The target was a PsbP C-terminal domain-containing protein from Burkholderiaceae.

Target sequence: MIPRLTFQRLLWSSAIVLAFAASPCTLQAAKSALATTRQAATPEMNPPGDIPDTQVFVTYRPPAGFSLEVPEGWARTDRRDGTRFADKYNVVEISVAPAASAPTVSSVTAREATELARTGHAIRIGDIKSVGLRSGAAVLVTYTSNSEPNPVTNKQLRLEHHRYLIYLGGILATLDLSAPLGADNADQWNLMANSFQWR

Starting minibinder sequence: SDAELAFVALMYLYRAARENDAIDSDELGSFRSRFRRYAERNASSESLRRAAERPSPSIRSVSDAKRILDRILSSSQ

Here is the predicted structure of the unmutated complex.
Amino acid sequence: MIPRLTFQRLLWSSAIVLAFAASPCTLQAAKSALATTRQAATPEMNPPGDIPDTQVFVTYRPPAGFSLEVPEGWARTDRRDGTRFADKYNVVEISVAPAASAPTVSSVTAREATELARTGHAIRIGDIKSVGLRSGAAVLVTYTSNSEPNPVTNKQLRLEHHRYLIYLGGILATLDLSAPLGADNADQWNLMANSFQWR
Amino acid sequence: SDAELAFVALMYLYRAARENDAIDSDELGSFRSRFRRYAERNASSESLRRAAERPSPSIRSVSDAKRILDRILSSSQ
């Protein structure tokens, strides 16, 4: 089901969505209810998730027309429209897709964050805000989720995420950074987010 | 316009790539990056929005979409 064109047509039917937005209390409750209906599992323990200060970063420059500094030595998994770099529960994921318009706080709230909450694992949306990156304006979604169960113990961890939506020339890049909740990665995450460049 | 037609063709390739193995990842990436560079100089956000909102032209296959993209993107550079 690839309803992006249909989804964008439904934006012009967004009189229904705007009617819900005309009742802000109802909209806030609906967003909270969506996050709440996927009740967060209680993780047993949060292991350390700090990226070491000695972590080496290397330039990742795929044919998709961008570059990004990524942690050297992390496990890489390729997909058709993106790549995932992971070390235990620390993940950097980058993907690209065509999109008709630049993301805004309003459009991301209505579409990308709603879809994330609907399809993700125990999602709780935090902030959705405009930010300035070296590559230009972006929208940042902060959220938490549950990890996949550990294959040995079946236990899950609570993860924190920063998701950046970065747009240029009809192409949307989505950069998702995640780690165990409470990890201190602000400097490393800022380094990676600000290293993104359209090529 | 050429930019609108190229965008519709690229969206067709992206949908095809998700549904099957009709286009390889490197080739898809090449069309995306070439389109982005083209669109920076040749499209407005309004024109891309219009293209996404209207019924697509008669693009019926991956090879149609590739041919359109190659034609438009090669003539610009």

All structures and changes in binding described here were computed, not measured.

## Round 1: M11I and R15W

M11I with R15W was predicted to be a strongly affinity-reducing change. In the binder's first helix, M11 had rested against target P98, while R15 had no steady partner. The variant could not be placed reliably on the target, so neither substitution could be singled out. The starting design remained the reference, the best design so far.

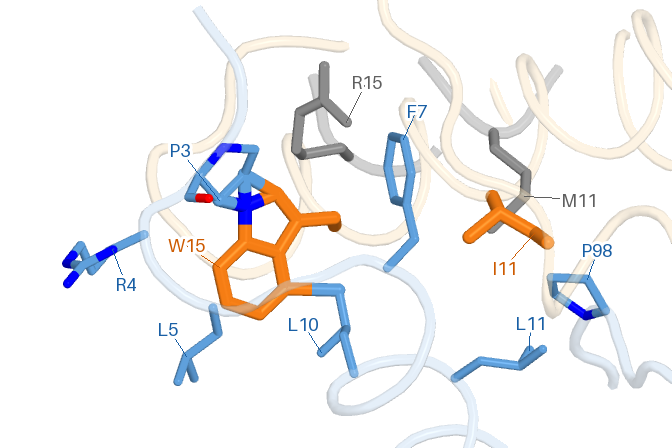
M11I and R15W near target R4, L5 and P98, with old side chains in gray, new ones in orange and target residues in blue. Throughout, dashed lines are the polar contacts of just the one model drawn; the text goes by what most predictions agree on, which may be fewer bonds.

## Round 2: A39G

With A39G, the binder's engagement with the target was expected to be preserved. A39, in the second helix, had packed against target G169, which glycine only grazed, while binder L48 gained contact with target A100. The alanine methyl group appeared dispensable, but removing it offered no advantage, and the reference stood.

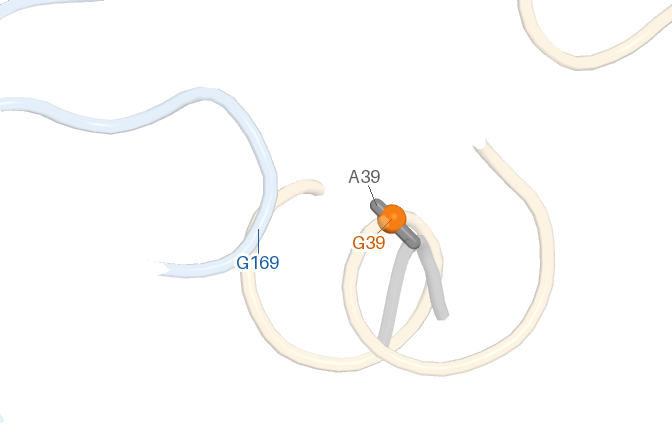
A39G beside target G169.

## Round 3: E19W and R36W

The E19W and R36W variant showed greatly reduced predicted binding and was set aside. E19, in the binder's first helix, had made no steady contact. R36, in the second, had lain against target L168, G169, I171 and W198 and hydrogen-bonded to the backbone of R199. Arginine suits such a site because its flexible stem packs while its tip donates hydrogen bonds. A rigid indole might not do both, though the paired substitutions and an uncertain pose left the cause open.

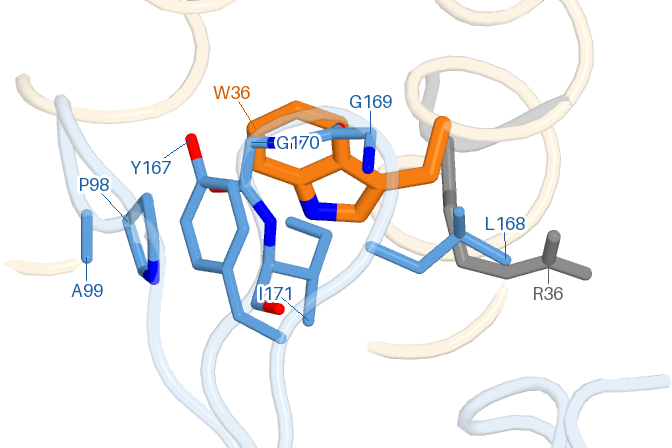
R36W overlaid on the earlier pose, near target L168, G169 and I171.

## Round 4: E53W

Compared with the reference, the E53W variant was predicted to bind far more weakly. E53, in the binder's third helix, had no lasting contact with the target, and the variant found no dependable pose, so the contacts did not explain the loss. Glutamate was retained.

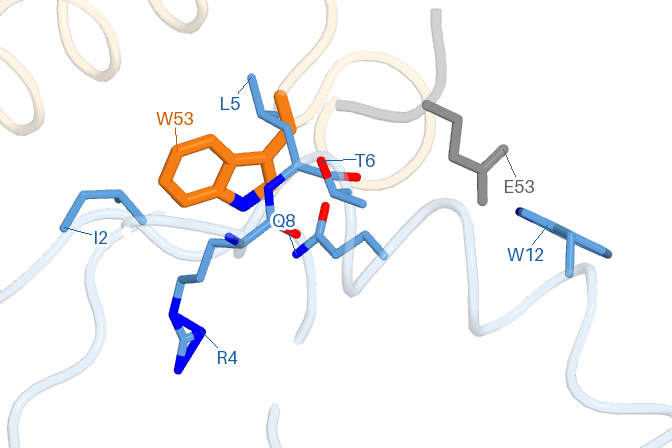
E53W overlaid on the earlier pose, near target R4, L5 and W12.

## Round 5: R18E and A39L

Together, R18E and A39L were computed to lower affinity sharply and were not kept. R18, in the binder's first helix, had no regular partner, whereas A39 had sat against target G169. Leucine may have been too large for that close approach, or the charge reversal may have disturbed the binder. No reliable complex emerged to distinguish these possibilities.

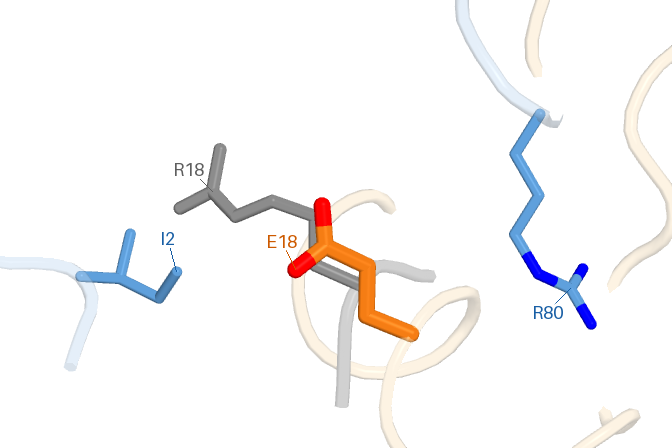
R18E overlaid on the earlier pose, near target I2 and R80.

## Round 6: Y14W and R36L

When the binder took on Y14W and R36L, its modelled engagement was severely impaired. In the first helix, Y14 had packed against target D81, A97 and P98 and hydrogen-bonded to D81; tryptophan kept only A97 and P98. Leucine at binder position 36 retained the arginine's packing partners but lost the bond to the target's R199 backbone.

Both substitutions thus kept nonpolar contact while giving up a polar one, a plausible source of the loss. New packing and a backbone hydrogen bond between binder R49 and target A100 did not compensate, and the reference stood.

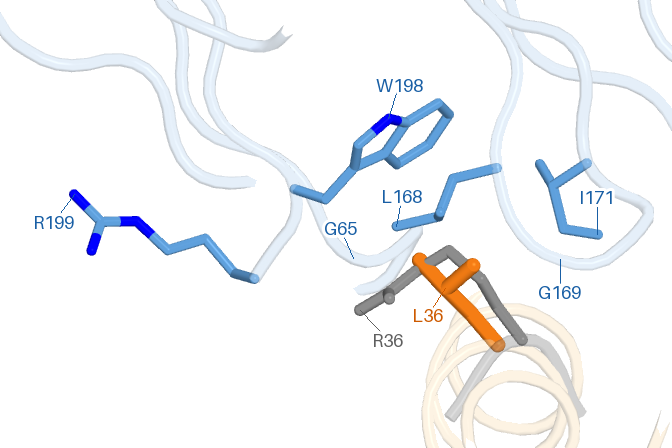
R36L among target L168, G169, I171, W198 and R199.

## Round 7: Y14F and A52T

The Y14F and A52T variant showed much weaker predicted binding and was dropped. Lacking the tyrosine hydroxyl, binder F14 lost the bond to target D81 and packed only against P98. Binder R36 also lost contact with target G169. Position 52, in the third helix, merely brushed target A100 before and after. The contacts pointed toward the tyrosine as the more important loss, although Y14F was not tested alone.

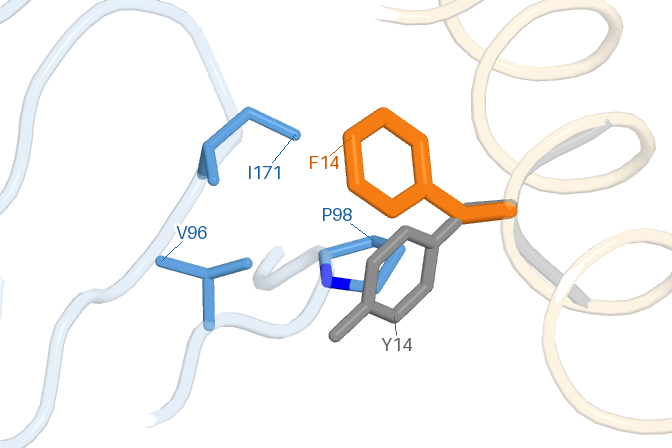
Y14F near target V96, P98 and I171, with the old binder overlaid on the new pose.

## Round 8: R32Y and R36W

Against the reference, the R32Y and R36W variant was expected to bind far more weakly. These second-helix arginines had covered target V96 and the patch around L168 and W198, respectively. With aromatic rings in their place, no trustworthy pose was found, and the pair was discarded. A second large loss involving R36W cast suspicion on that substitution without isolating it.

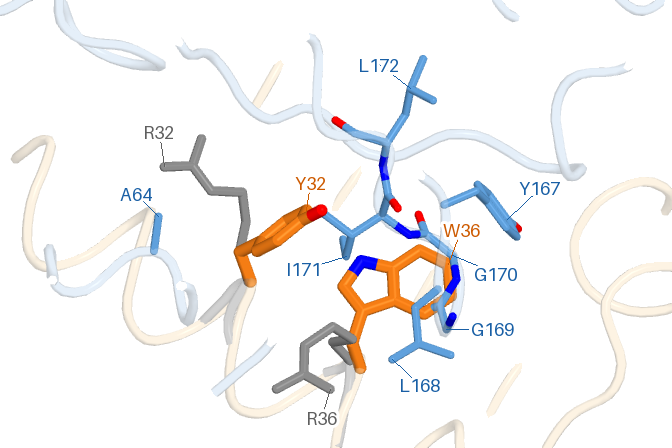
R32Y and R36W overlaid on the earlier pose, near target A64, L168 and I171.

## Round 9: S25P and L48Y

S25P with L48Y was modelled as a strongly affinity-reducing change, and the reference stood. Early in the binder's second helix, S25 had lightly touched target R79 and R80; proline made no steady contact. In the third helix, L48 had skimmed target A100, Y167, G169 and G170, whereas tyrosine packed against G170 and formed a backbone-to-backbone hydrogen bond with A100.

Elsewhere, binder F35 gained target I171, binder R36 exchanged packing on target L168 and G169 for R199, and binder I23 lost its backbone bond to target R80. The new contacts may have come at the expense of a better overall fit.

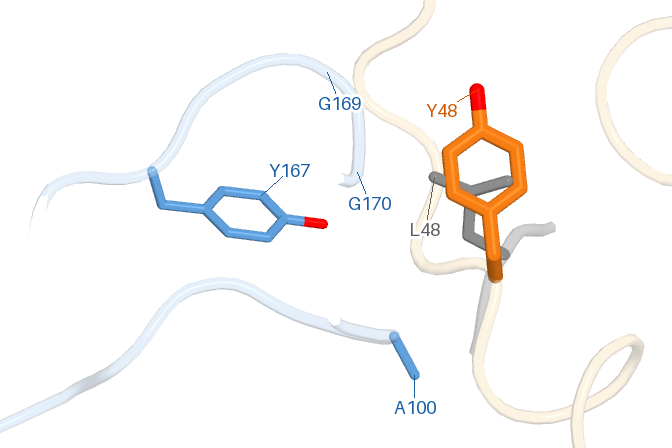
L48Y beside target A100, Y167, G169 and G170.

## Round 10: L48H

With L48H alone, engagement was predicted to be badly impaired, and leucine was kept. Its light contacts around target A100 and Y167 gave way to a complex with no well-defined arrangement. A polar ring probably could not replace the aliphatic side chain, either at the edge of the interface or within the binder's own fold.

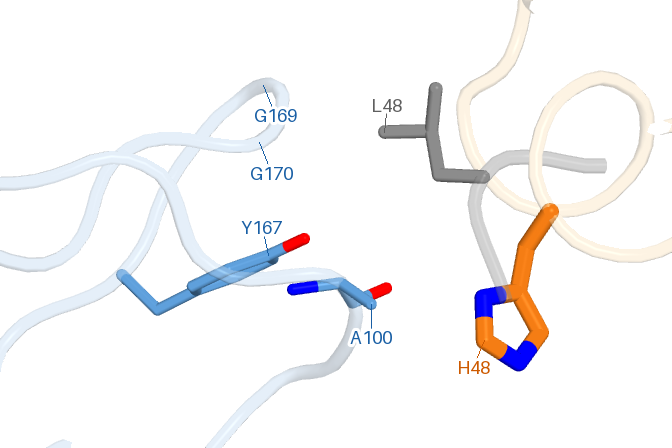
L48H overlaid on the earlier pose, near target A100, Y167, G169 and G170.

## Round 11: M11V and N20G

The M11V and N20G variant showed improved predicted binding and became the reference. Valine kept the first helix's contact with target P98, while glycine in the following loop gave up a faint touch on target R80. Binder L48 settled against target A100, and binder D21 lost its packing and salt bridge with target R80. A compact valine or a more flexible loop might have eased the fit, but the two effects were not separated.

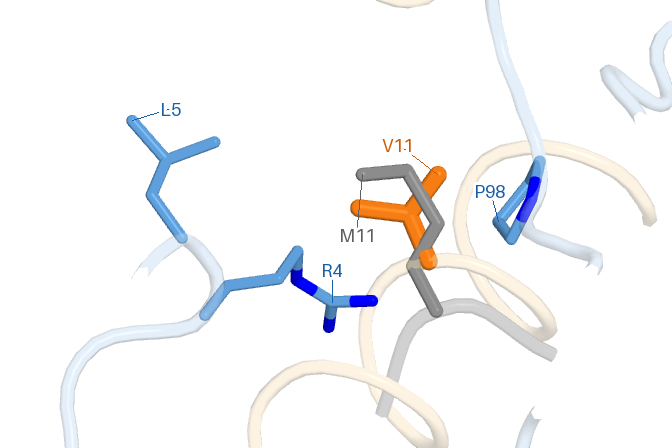
M11V near target R4, L5 and P98.

## Round 12: F7M and L48V

Relative to the new reference, the F7M and L48V variant was computed to bind far more weakly. F7, in the binder's first helix, had spanned target P98, A99 and A100, and binder L48 had also met A100. Removing the flat ring and shortening the leucine plausibly undercut the hold on this stretch, though the variant's placement was too uncertain to show it. Neither was carried forward.

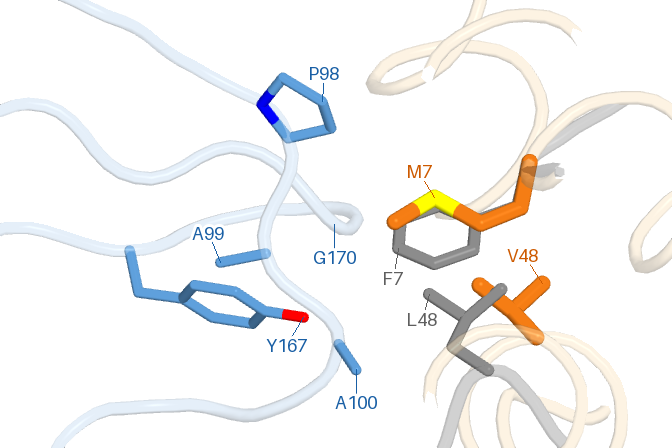
F7M and L48V overlaid on the earlier pose, near target P98, A99 and A100.

## Round 13: E40F and S45I

The combination of E40F and S45I was predicted to reduce affinity greatly and was rejected. E40, in the binder's second helix, had leaned on target L168, and S45, in the third, had scarcely reached target A100. Both positions became bulkier and more hydrophobic, but no credible pose remained to show which change was responsible.

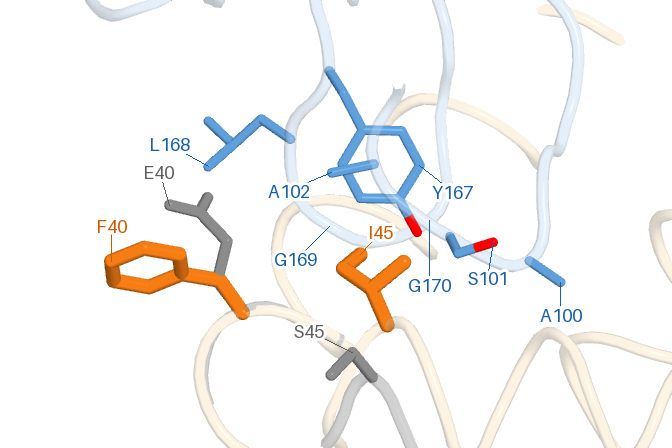
E40F and S45I overlaid on the earlier pose, near target A100, S101 and L168.

## Round 14: R32M

Once the binder took on R32M, its predicted engagement was greatly enhanced, and this variant became the reference. The second-helix arginine had been packing against target V96 and I171; methionine kept both and added A97 and P98. A flexible, uncharged side chain probably suited this nonpolar patch because it could fill the space without burying a charge.

The pose also shifted. Binder Y14 made the packing and hydrogen bond with target D81 seen in the starting design, and binder R36 gained a hydrogen bond to the backbone of target G65.

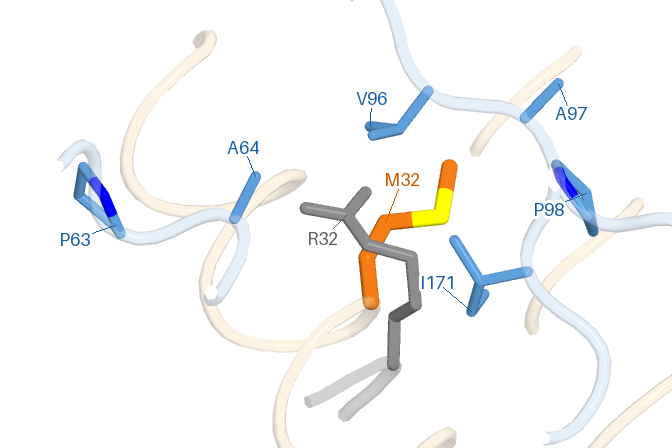
R32M among target V96, A97, P98 and I171.

## Round 15: A17E

The A17E variant showed essentially unchanged predicted binding and was not adopted. A17, in the binder's first helix, had packed against target R80 and bonded to it through the backbone. Glutamate hardly touched R80 despite its complementary charge. Binder D21 also lost a backbone bond to R80, and binder Y14 lost its contacts with target D81, suggesting that these interactions were not essential.

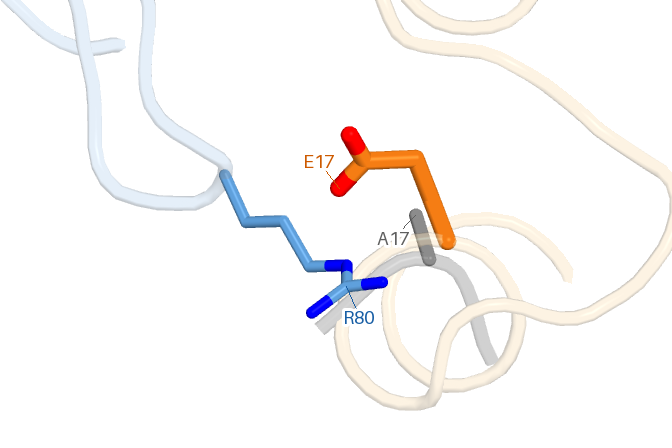
A17E beside target R80.

## Round 16: S45M

The S45M variant and the reference were predicted to bind about equally. Serine and methionine at this third-helix position both only grazed target A100, so the longer side chain apparently found nothing more to hold. Serine stayed.

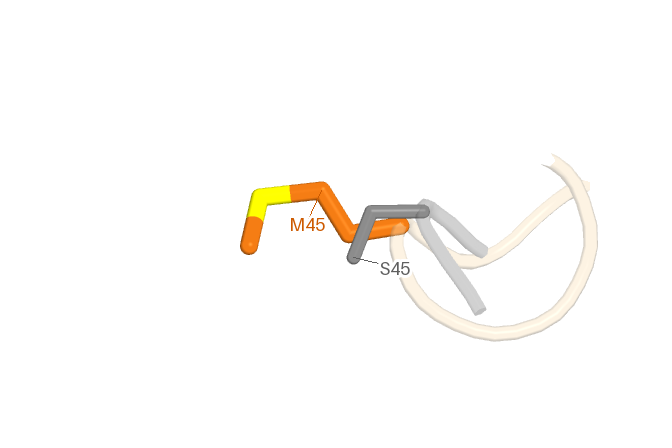
S45M, with no target residue close enough to be drawn.

## Round 17: G20N and S33T

G20N with S33T was computed to be a roughly affinity-neutral change, and the reference stood. Binder loop position 20 stayed marginal to target R80. In the second helix, S33 had rested on target A64, whereas threonine packed against G65 and hydrogen-bonded to the backbone of P63, A64 and G65. Binder D21 and I23 lost their backbone bonds to target R80, perhaps offsetting that gain.

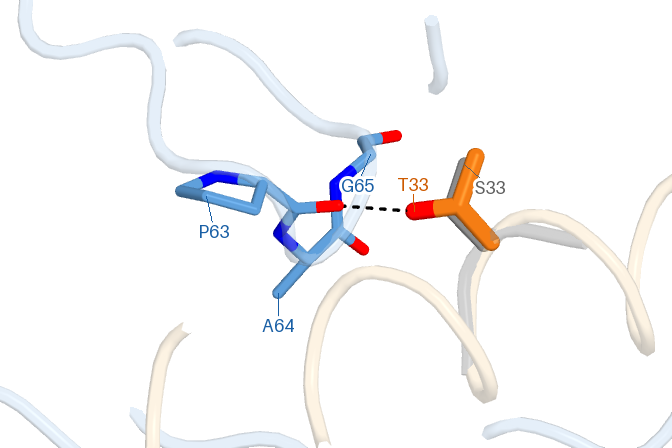
S33T beside target P63, A64 and G65.

## Round 18: M32F and E40L

With M32F and E40L, engagement was expected to be largely preserved. Binder F32 covered the same target residues as methionine, V96, A97, P98 and I171, consistent with a general preference for nonpolar packing there. Binder L40 kept target L168 and added G169, while binder Y14 lost its hydrogen bond to target D81. The pair was not carried forward.

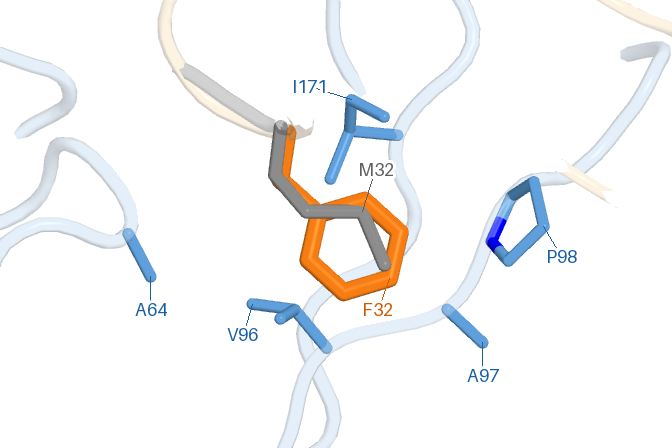
M32F among target V96, A97, P98 and I171.

## The final design and the target's preferences

The best design was that of round 14, which carried M11V, N20G and R32M. Its interface was modelled with confidence, and it was predicted to bind far better than the starting design.

Final sequence: SDAELAFVALVYLYRAAREGDAIDSDELGSFMSRFRRYAERNASSESLRRAAERPSPSIRSVSDAKRILDRILSSSQ

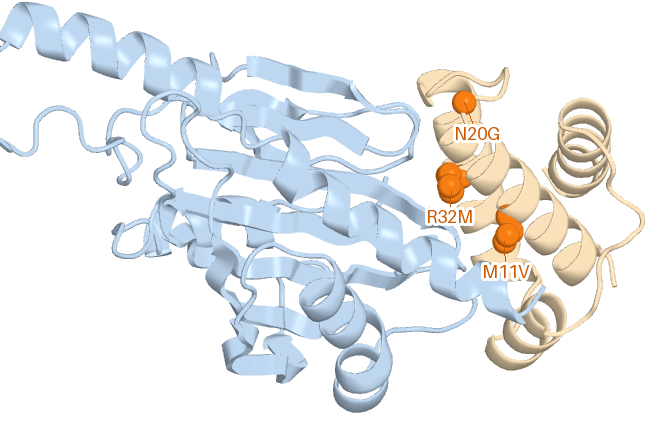
The whole final complex, with the target in pale blue, the binder in pale orange and side chains that differ from the start as orange spheres.

The predictions favored nonpolar cover for target V96, A97, P98 and I171. Binder position 32 gave the clearest evidence: methionine was much better than arginine, and phenylalanine was tolerated alongside E40L. Binder F7, L10, V11 and Y14 completed the packing around target P98. Tyrosine appeared preferable at position 14, although its bond to target D81 could be lost without penalty. Arginine appeared preferable at 36, where it combined packing around target L168 and W198 with a hydrogen bond to the target backbone. Both preferences rested on paired substitutions.

At the margins, the predictions favored keeping leucine at binder position 48, glutamate at 53 and, tentatively, a small residue at 39. Polar contacts with target R80 and the P63 to G65 loop could be traded with little effect. The changes to avoid were tryptophan at the positions tried and rings at 40 or 48: every variant carrying one was predicted to bind far more weakly, though only E53W and L48H were tested alone.